# Substitutions in a minibinder against a RepL domain-containing protein

The target was plasmid replication protein RepL domain-containing protein.

Target sequence: MSKNDYFSDNHWDRLLDIVISTGQVDDLSTTALDVLNRISDNGDPTTYVSLVQLHELKQKTGKKYSSVFRAISELVQAEIIIHRYDIDASVYMLHPRLIHTLTRMVS

Starting binder sequence: MSREELKERFIEMIKIQVFEFEDLDDEVKDEVEEFLEDLKGVEDEDEFEDAFDEFADNIADFDDPDVPNLIHEIFDLYLKFEKAEEELEE

This is the structural model for those sequences.
């Protein structure tokens, strides 16, 4: 049995816990945190990809489109997510730096 | 480069992005053209965001599947313009 069996379901939920524990949330707007929660809820634990419609983000945050897009930019600039709008506006990925951090914390 | 030339370049980049969507509905294109006309009078971030939010709200209910990507790409170009504008002031 390997140590990785205890964390074999490395879910996006642990991403948020790490972001909070490292103090990165101190610099994020409340809108950015809300957007991150919505992206995290749809995250695939094996691919680290989340599919979230722009309409869903706007409705669930109750913010203007400009505020939602600035929140996404905050998350990208903080290296928390990658927004793959080159594929589709709904496609988000966990940033590789956080994947690396999760791997170290599990081992 | 002057601020007005930078703004003209930003508006032109939006036009180019629209043409990259080969199947965009004519009604979406018409709303983009109206938005681009509104941008000519925009002088600051608050005015841009007001115009952008009205534009995005106007087309969000259209059935065109490319609308979410279009809206995002336009705002992403604005963020690049905003950064370039800040560099001119230094």

All structures and binding changes were computed predictions, not measurements.

## 1. E45D and Y78K

Binder Glu45, on helix 3, formed a salt bridge with target Arg70, which binder Tyr78, on helix 4, only grazed. With E45D and Y78K, predicted binding dropped, and the starting design remained the current lead. The shorter Asp45 held no stable contact, Lys78 brought a positive charge near Arg70, and binder Phe52 lost its packing on the target, although some contacts formed elsewhere. The lost salt bridge and charge repulsion may both have contributed.

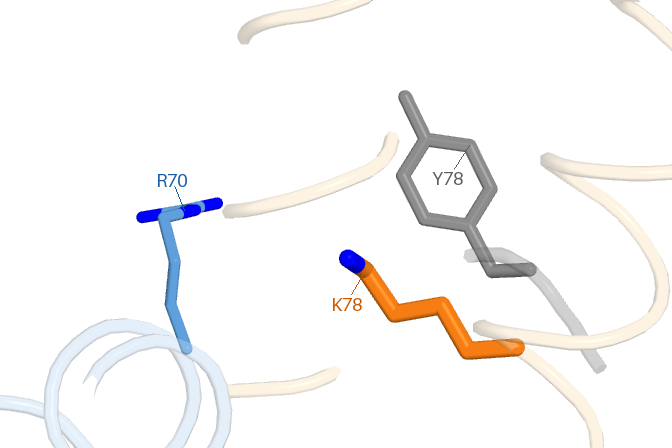
Y78K beside target Arg70, with the old side chain gray, the new one orange and the target blue. Each close-up shows one of several predicted models, with close polar atoms joined by dashes; only those that persist from model to model count as bonds in the text.

## 2. H72G

Binder His72, on helix 4, lay against target Phe69, His83 and Tyr85 and hydrogen-bonded to His83. In modelled binding, H72G was neither a gain nor a loss, and it was not kept. Glycine only brushed Phe69 and Tyr85, and binder Asp76 lost its hydrogen bond to Tyr85. Despite its contacts, the histidine apparently added little net benefit.

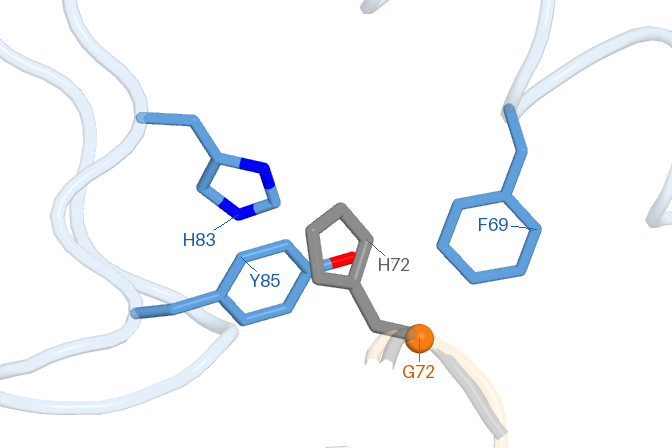
H72G with target Phe69, His83 and Tyr85.

## 3. E73K and F75N

On binder helix 4, Glu73 skimmed target Tyr85, while Phe75 rested against target Ser66, Phe69 and Arg70. Once E73K and F75N were introduced, predicted binding became far weaker, and the mutant was discarded. It could not be placed reliably on the target, so contacts could not show which substitution was responsible.

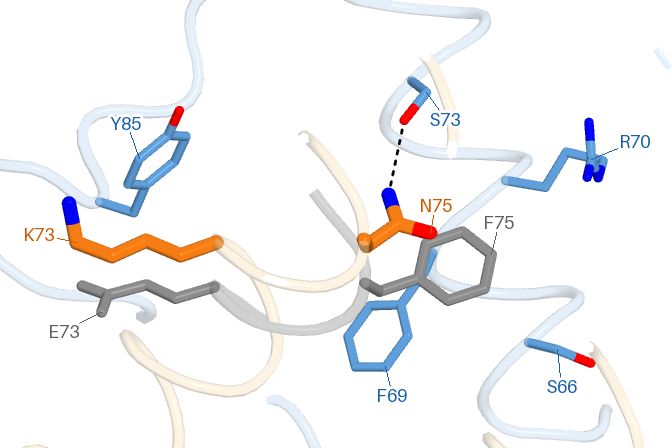
F75N and E73K with target Ser66, Phe69, Arg70, Ser73 and Tyr85.

## 4. F75N

F75N alone replaced the binder ring that covered target Ser66, Phe69 and Arg70. It severely impaired predicted binding and was rejected. Again no reliable bound arrangement emerged, so this substitution was sufficient for a large loss without E73K. A small polar amide probably could not replace the broad nonpolar face of phenylalanine.

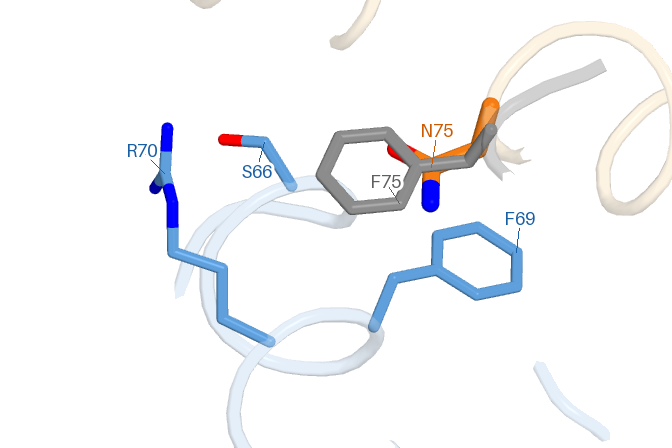
F75N with target Ser66, Phe69 and Arg70.

## 5. P68Y and F75W

Binder Pro68, on helix 4, lightly touched target Leu54 and Ala89, and binder Phe75 covered target Ser66, Phe69 and Arg70. When P68Y and F75W were tried, modelled binding fell, and neither was kept. Tyr68 packed against Leu54 and hydrogen-bonded to target His55, Trp75 retained the phenylalanine's partners, and binder Asp53 gained a salt bridge to target Lys64. These contacts did not explain the loss.

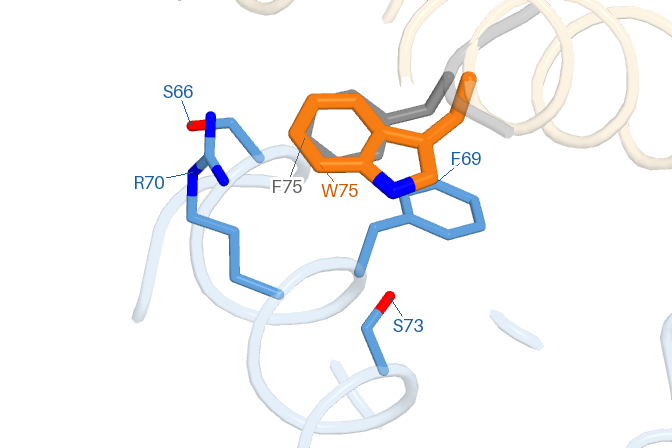
F75W with target Ser66, Phe69, Arg70 and Ser73.

## 6. F52Y and F75M

Binder Phe52, on helix 3, contacted target Tyr65, Ser66 and Phe69, sharing the last two with binder Phe75. Together, F52Y and F75M were a predicted step backward, leaving the current lead unchanged. Met75 kept the same partners, but Tyr52 lost Phe69. Binder Asp53 also stopped packing against Ser66, and binder Asp76 lost its bond to target Tyr85. Poorer coverage of Phe69 was one possible cause.

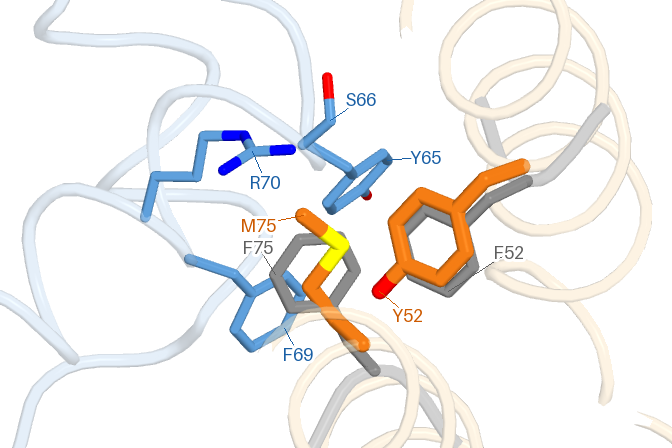
F75M and F52Y with target Tyr65, Ser66, Phe69 and Arg70.

## 7. F75M

F75M alone put a flexible chain in place of the binder ring facing target Ser66, Phe69 and Arg70. The mutant was predicted to be a weaker binder and was set aside. Methionine reached the same residues, although the bond from binder Asp76 to target Tyr85 again disappeared. Hydrophobicity alone seemed insufficient, perhaps because a flat, rigid ring fitted better against Phe69 and Arg70.

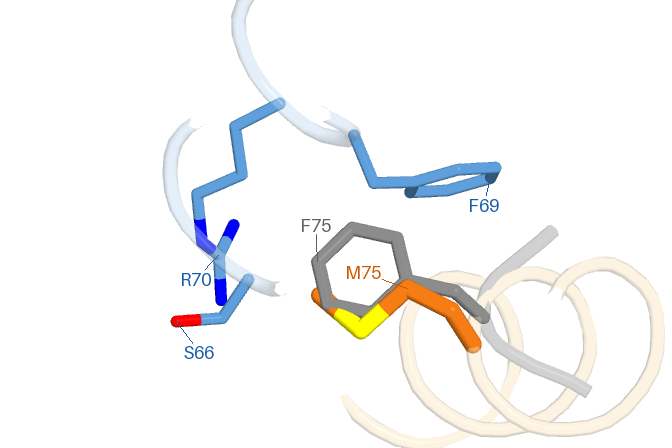
F75M with target Ser66, Phe69 and Arg70.

## 8. P68I and H72Q

Binder Pro68 sat at the edge of target Leu54 and Ala89, and binder His72 engaged target Phe69, His83 and Tyr85. Combining P68I with H72Q impaired computed binding, and the pair was dropped. Ile68 packed against Leu54, Gln72 retained only Phe69, and binder Asn69 lost its hydrogen bond to the Ala89 backbone. Because glycine had been tolerated at position 72, replacing the proline was a plausible cause, though it was not isolated.

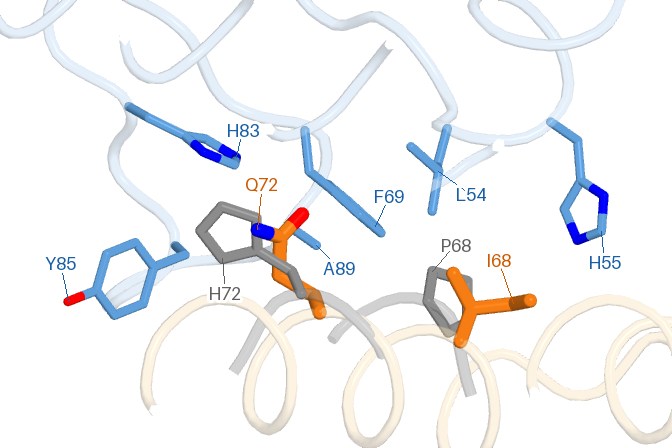
H72Q and P68I with target Leu54, His55, Phe69, His83, Tyr85 and Ala89.

## 9. A56W

Binder Ala56, on helix 3, pressed against target Tyr65. With A56W, predicted binding dropped sharply, so alanine stayed. The mutant had no dependable docked structure. The space against Tyr65 probably accommodated a methyl group but not a bulky indole.

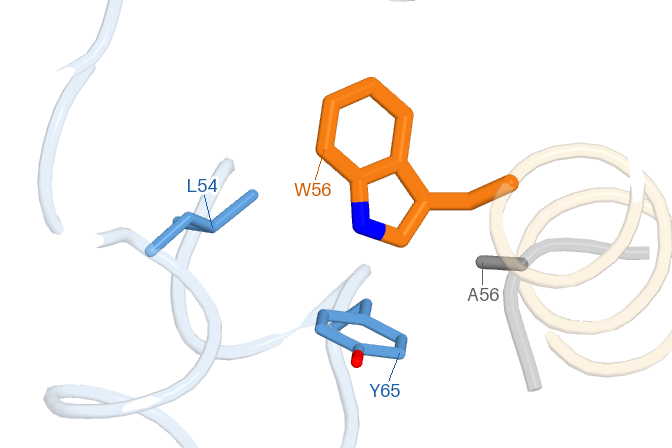
A56W with target Leu54 and Tyr65.

## 10. A60M and H72F

Binder Ala60, on helix 3, touched target Tyr65, and binder His72 met target Phe69, His83 and Tyr85. A60M with H72F was a predicted improvement in binding, and this mutant became the current lead. Met60 kept Tyr65 and extended to target His55, while Phe72 preserved the histidine's packing without its hydrogen bond. Binder Asn69 gained a bond to the Tyr85 backbone, and binder Asp76 lost its bond to that residue. Greater nonpolar burial probably helped, but neither substitution could be credited alone.

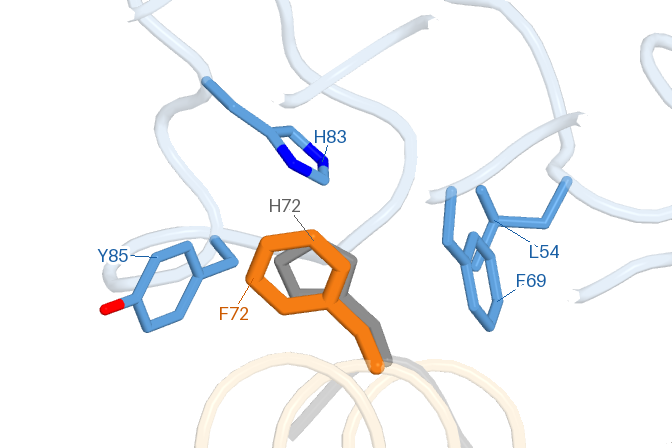
H72F with target Leu54, Phe69, His83 and Tyr85.

## 11. P68S and Y78A

Binder Pro68 made only marginal contact with target Leu54 and Ala89, as did binder Tyr78 with target Arg70. After P68S and Y78A were introduced, modelled binding weakened, and the current lead stood. Ser68 remained marginal, and Ala78 had no persistent contact. Binder Leu79 gained packing against Arg70, but binder Asp57 lost its salt bridge to target Lys58 and binder Asn69 its packing against Ala89. The original residues may have supported the interface indirectly, by shaping helix 4.

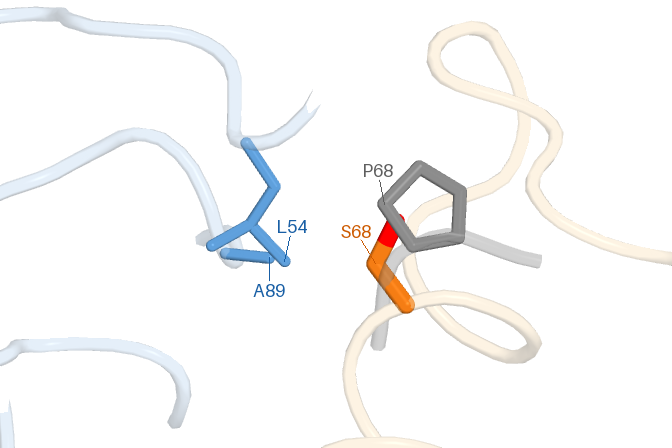
P68S with target Leu54 and Ala89.

## 12. E73Y

In the current lead, binder Glu73 had no lasting contact with the target. E73Y did not appreciably move predicted binding and was not adopted. Tyrosine likewise found no partner, and binder Asn69 lost its bond to the target Tyr85 backbone. The position appeared peripheral.

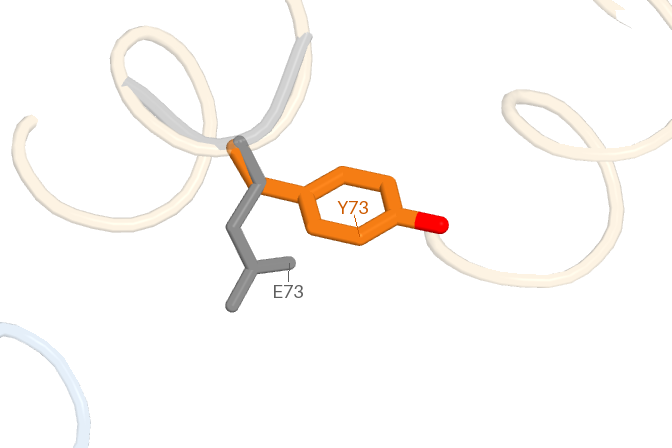
E73Y, with no target residue near enough to be drawn.

## 13. I71W

Binder Ile71, on helix 4, packed against target Phe69. When I71W was tried, computed binding declined, and the substitution was rejected. Trp71 met target Leu54 and Tyr65 instead, and binder Phe52 lost its packing on target Tyr65, Ser66 and Phe69. The large ring probably disturbed the joint fit of the two helices.

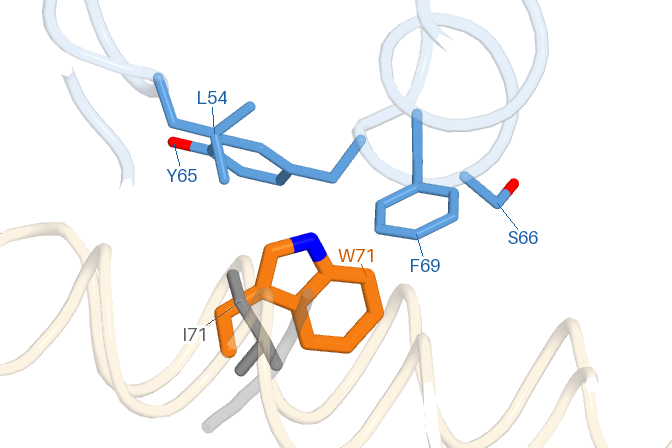
I71W with target Leu54, Tyr65, Ser66 and Phe69.

## 14. F52H

Binder Phe52 spanned target Tyr65, Ser66 and Phe69. F52H was predicted to bind about as well as the current lead and was not carried forward. His52 kept only the contact with Phe69. That contact may have mattered most, since it was absent in the earlier, weaker mutants that disturbed this position, although each carried changes elsewhere.

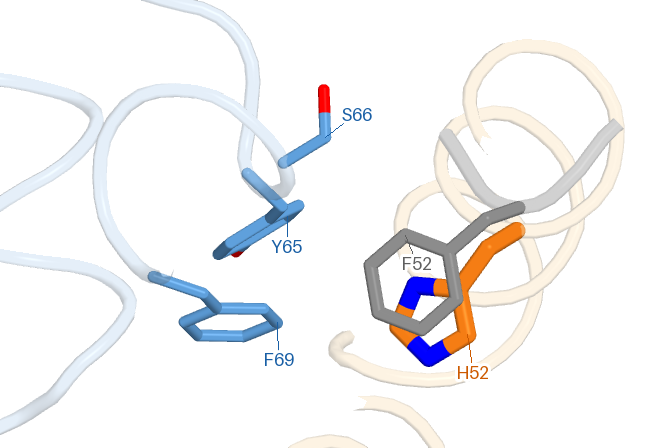
F52H with target Tyr65, Ser66 and Phe69.

## 15. M60W and P68M

Binder Met60 lay against target His55 and Tyr65, while binder Pro68 grazed target Leu54 and Ala89. With M60W and P68M in place, the design became a far weaker predicted binder, and both were discarded. Trp60 kept the methionine's partners and added a hydrogen bond to Tyr65, while Met68 only brushed Ala89. Binder Asn69 lost its packing against Ala89 and its bond to the target Tyr85 backbone. Extra bulk or removal of the proline may have loosened the hold on this target loop, but the contacts did not readily explain so large a loss.

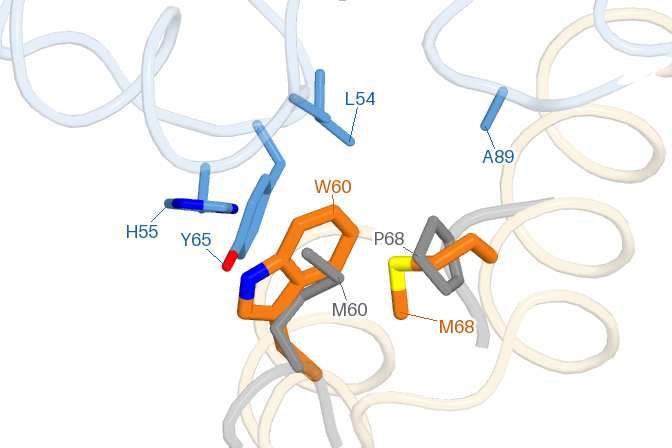
M60W and P68M with target Leu54, His55, Tyr65 and Ala89.

## 16. F75D

F75D placed a negative charge where binder Phe75 met target Ser66, Phe69 and Arg70. It greatly impaired modelled binding and was not retained. Asp75 still touched Phe69 and formed a salt bridge with Arg70, but binder Glu82 lost its own bridge to that arginine, and binder Asn69 lost its bond to the target Tyr85 backbone. Exchanging one ion pair for another probably could not pay for losing the ring and partly burying a charge.

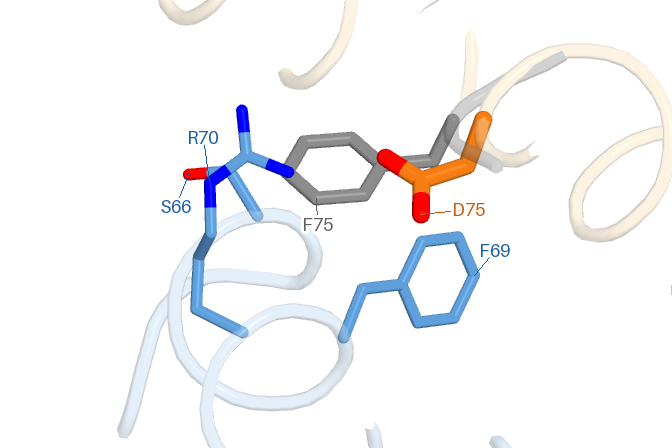
F75D with target Ser66, Phe69 and Arg70.

## 17. I71L

I71L moved the branch point of binder Ile71, which rested on target Phe69, without changing its size. Predicted binding rose, and the mutant became the current lead. Leu71 still contacted Phe69, binder Pro68 now packed against target Leu54, and binder Asp76 regained its bond to target Tyr85. Binder Phe52 lost target Tyr65, and binder Asp57 lost its bridge to target Lys58. Leucine may have seated helix 4 better while avoiding the bulk of tryptophan.

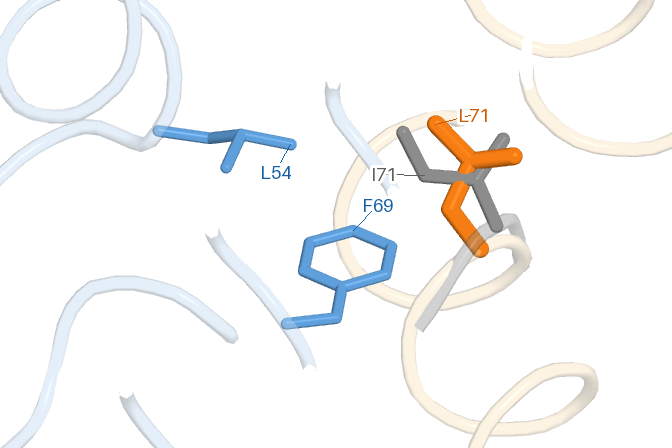
I71L with target Leu54 and Phe69.

## 18. F75Y

F75Y added a hydroxyl to the binder ring lying on target Ser66, Phe69 and Arg70. In predicted binding, it was neither a gain nor a loss, and the current lead was retained. Tyr75 packed only against Phe69. Its tolerance suggested that a six-membered aromatic ring against that residue was the important feature.

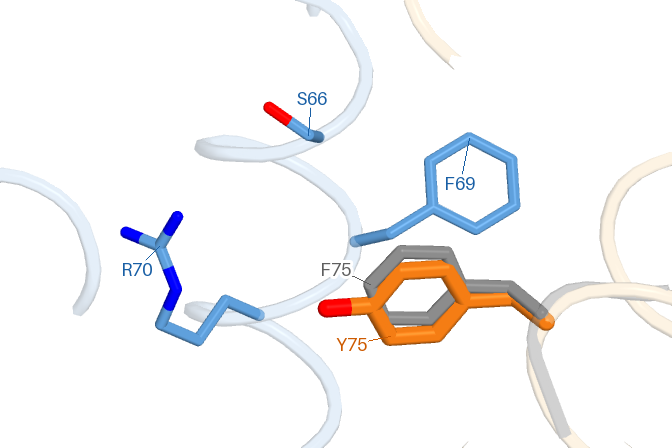
F75Y with target Ser66, Phe69 and Arg70.

## Final design and target preferences

The best design carried A60M, I71L and H72F and was predicted to bind far better than the starting design, with a confidently modelled interface.

Final binder sequence: MSREELKERFIEMIKIQVFEFEDLDDEVKDEVEEFLEDLKGVEDEDEFEDAFDEFADNIMDFDDPDVPNLLFEIFDLYLKFEKAEEELEE

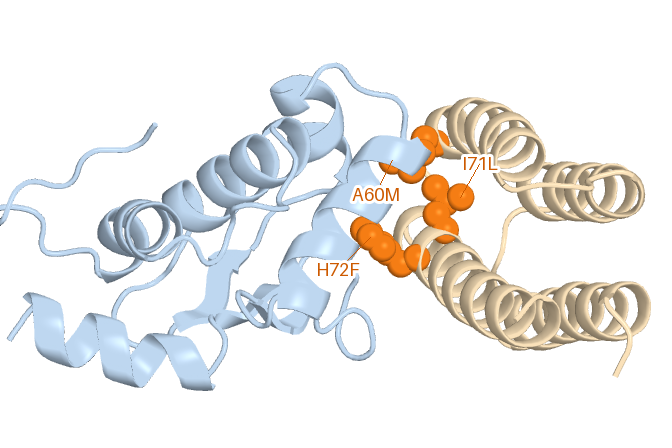
The final complex, with the target pale blue, the binder pale orange and the side chains that differ from the start as orange spheres.

The predictions favored a nonpolar cluster around target Phe69, formed by binder positions 52, 71, 72 and 75. Position 75 had the clearest requirement, phenylalanine or tyrosine. Position 71 preferred leucine, and position 52 accepted phenylalanine or histidine. Binder Phe72 and Met60 were favored as a pair: in the final model, Phe72 contacted target Leu54, Phe69, Ile72, His83, Tyr85 and Ala89, while Met60 covered target Leu54, His55 and Tyr65. A small residue suited binder position 56, against Tyr65.

Polar contacts surrounded this cluster, although the binder residues making them were never substituted. Binder Glu49 and Glu82 formed salt bridges with target Arg70, and binder Asp53, Asn69 and Asp76 hydrogen-bonded to target Ser66, Ala89 and Tyr85, respectively.

The predictions disfavored asparagine, aspartate or methionine at binder position 75 and tryptophan at 56 or 71. Evidence from double mutants alone also argued against replacing binder Pro68, placing tryptophan at 60 or 75, or bringing a positive charge near target Arg70. Added hydrogen bonds or salt bridges did not by themselves signal tighter predicted binding, and side chains of fitting size and shape appeared to matter more.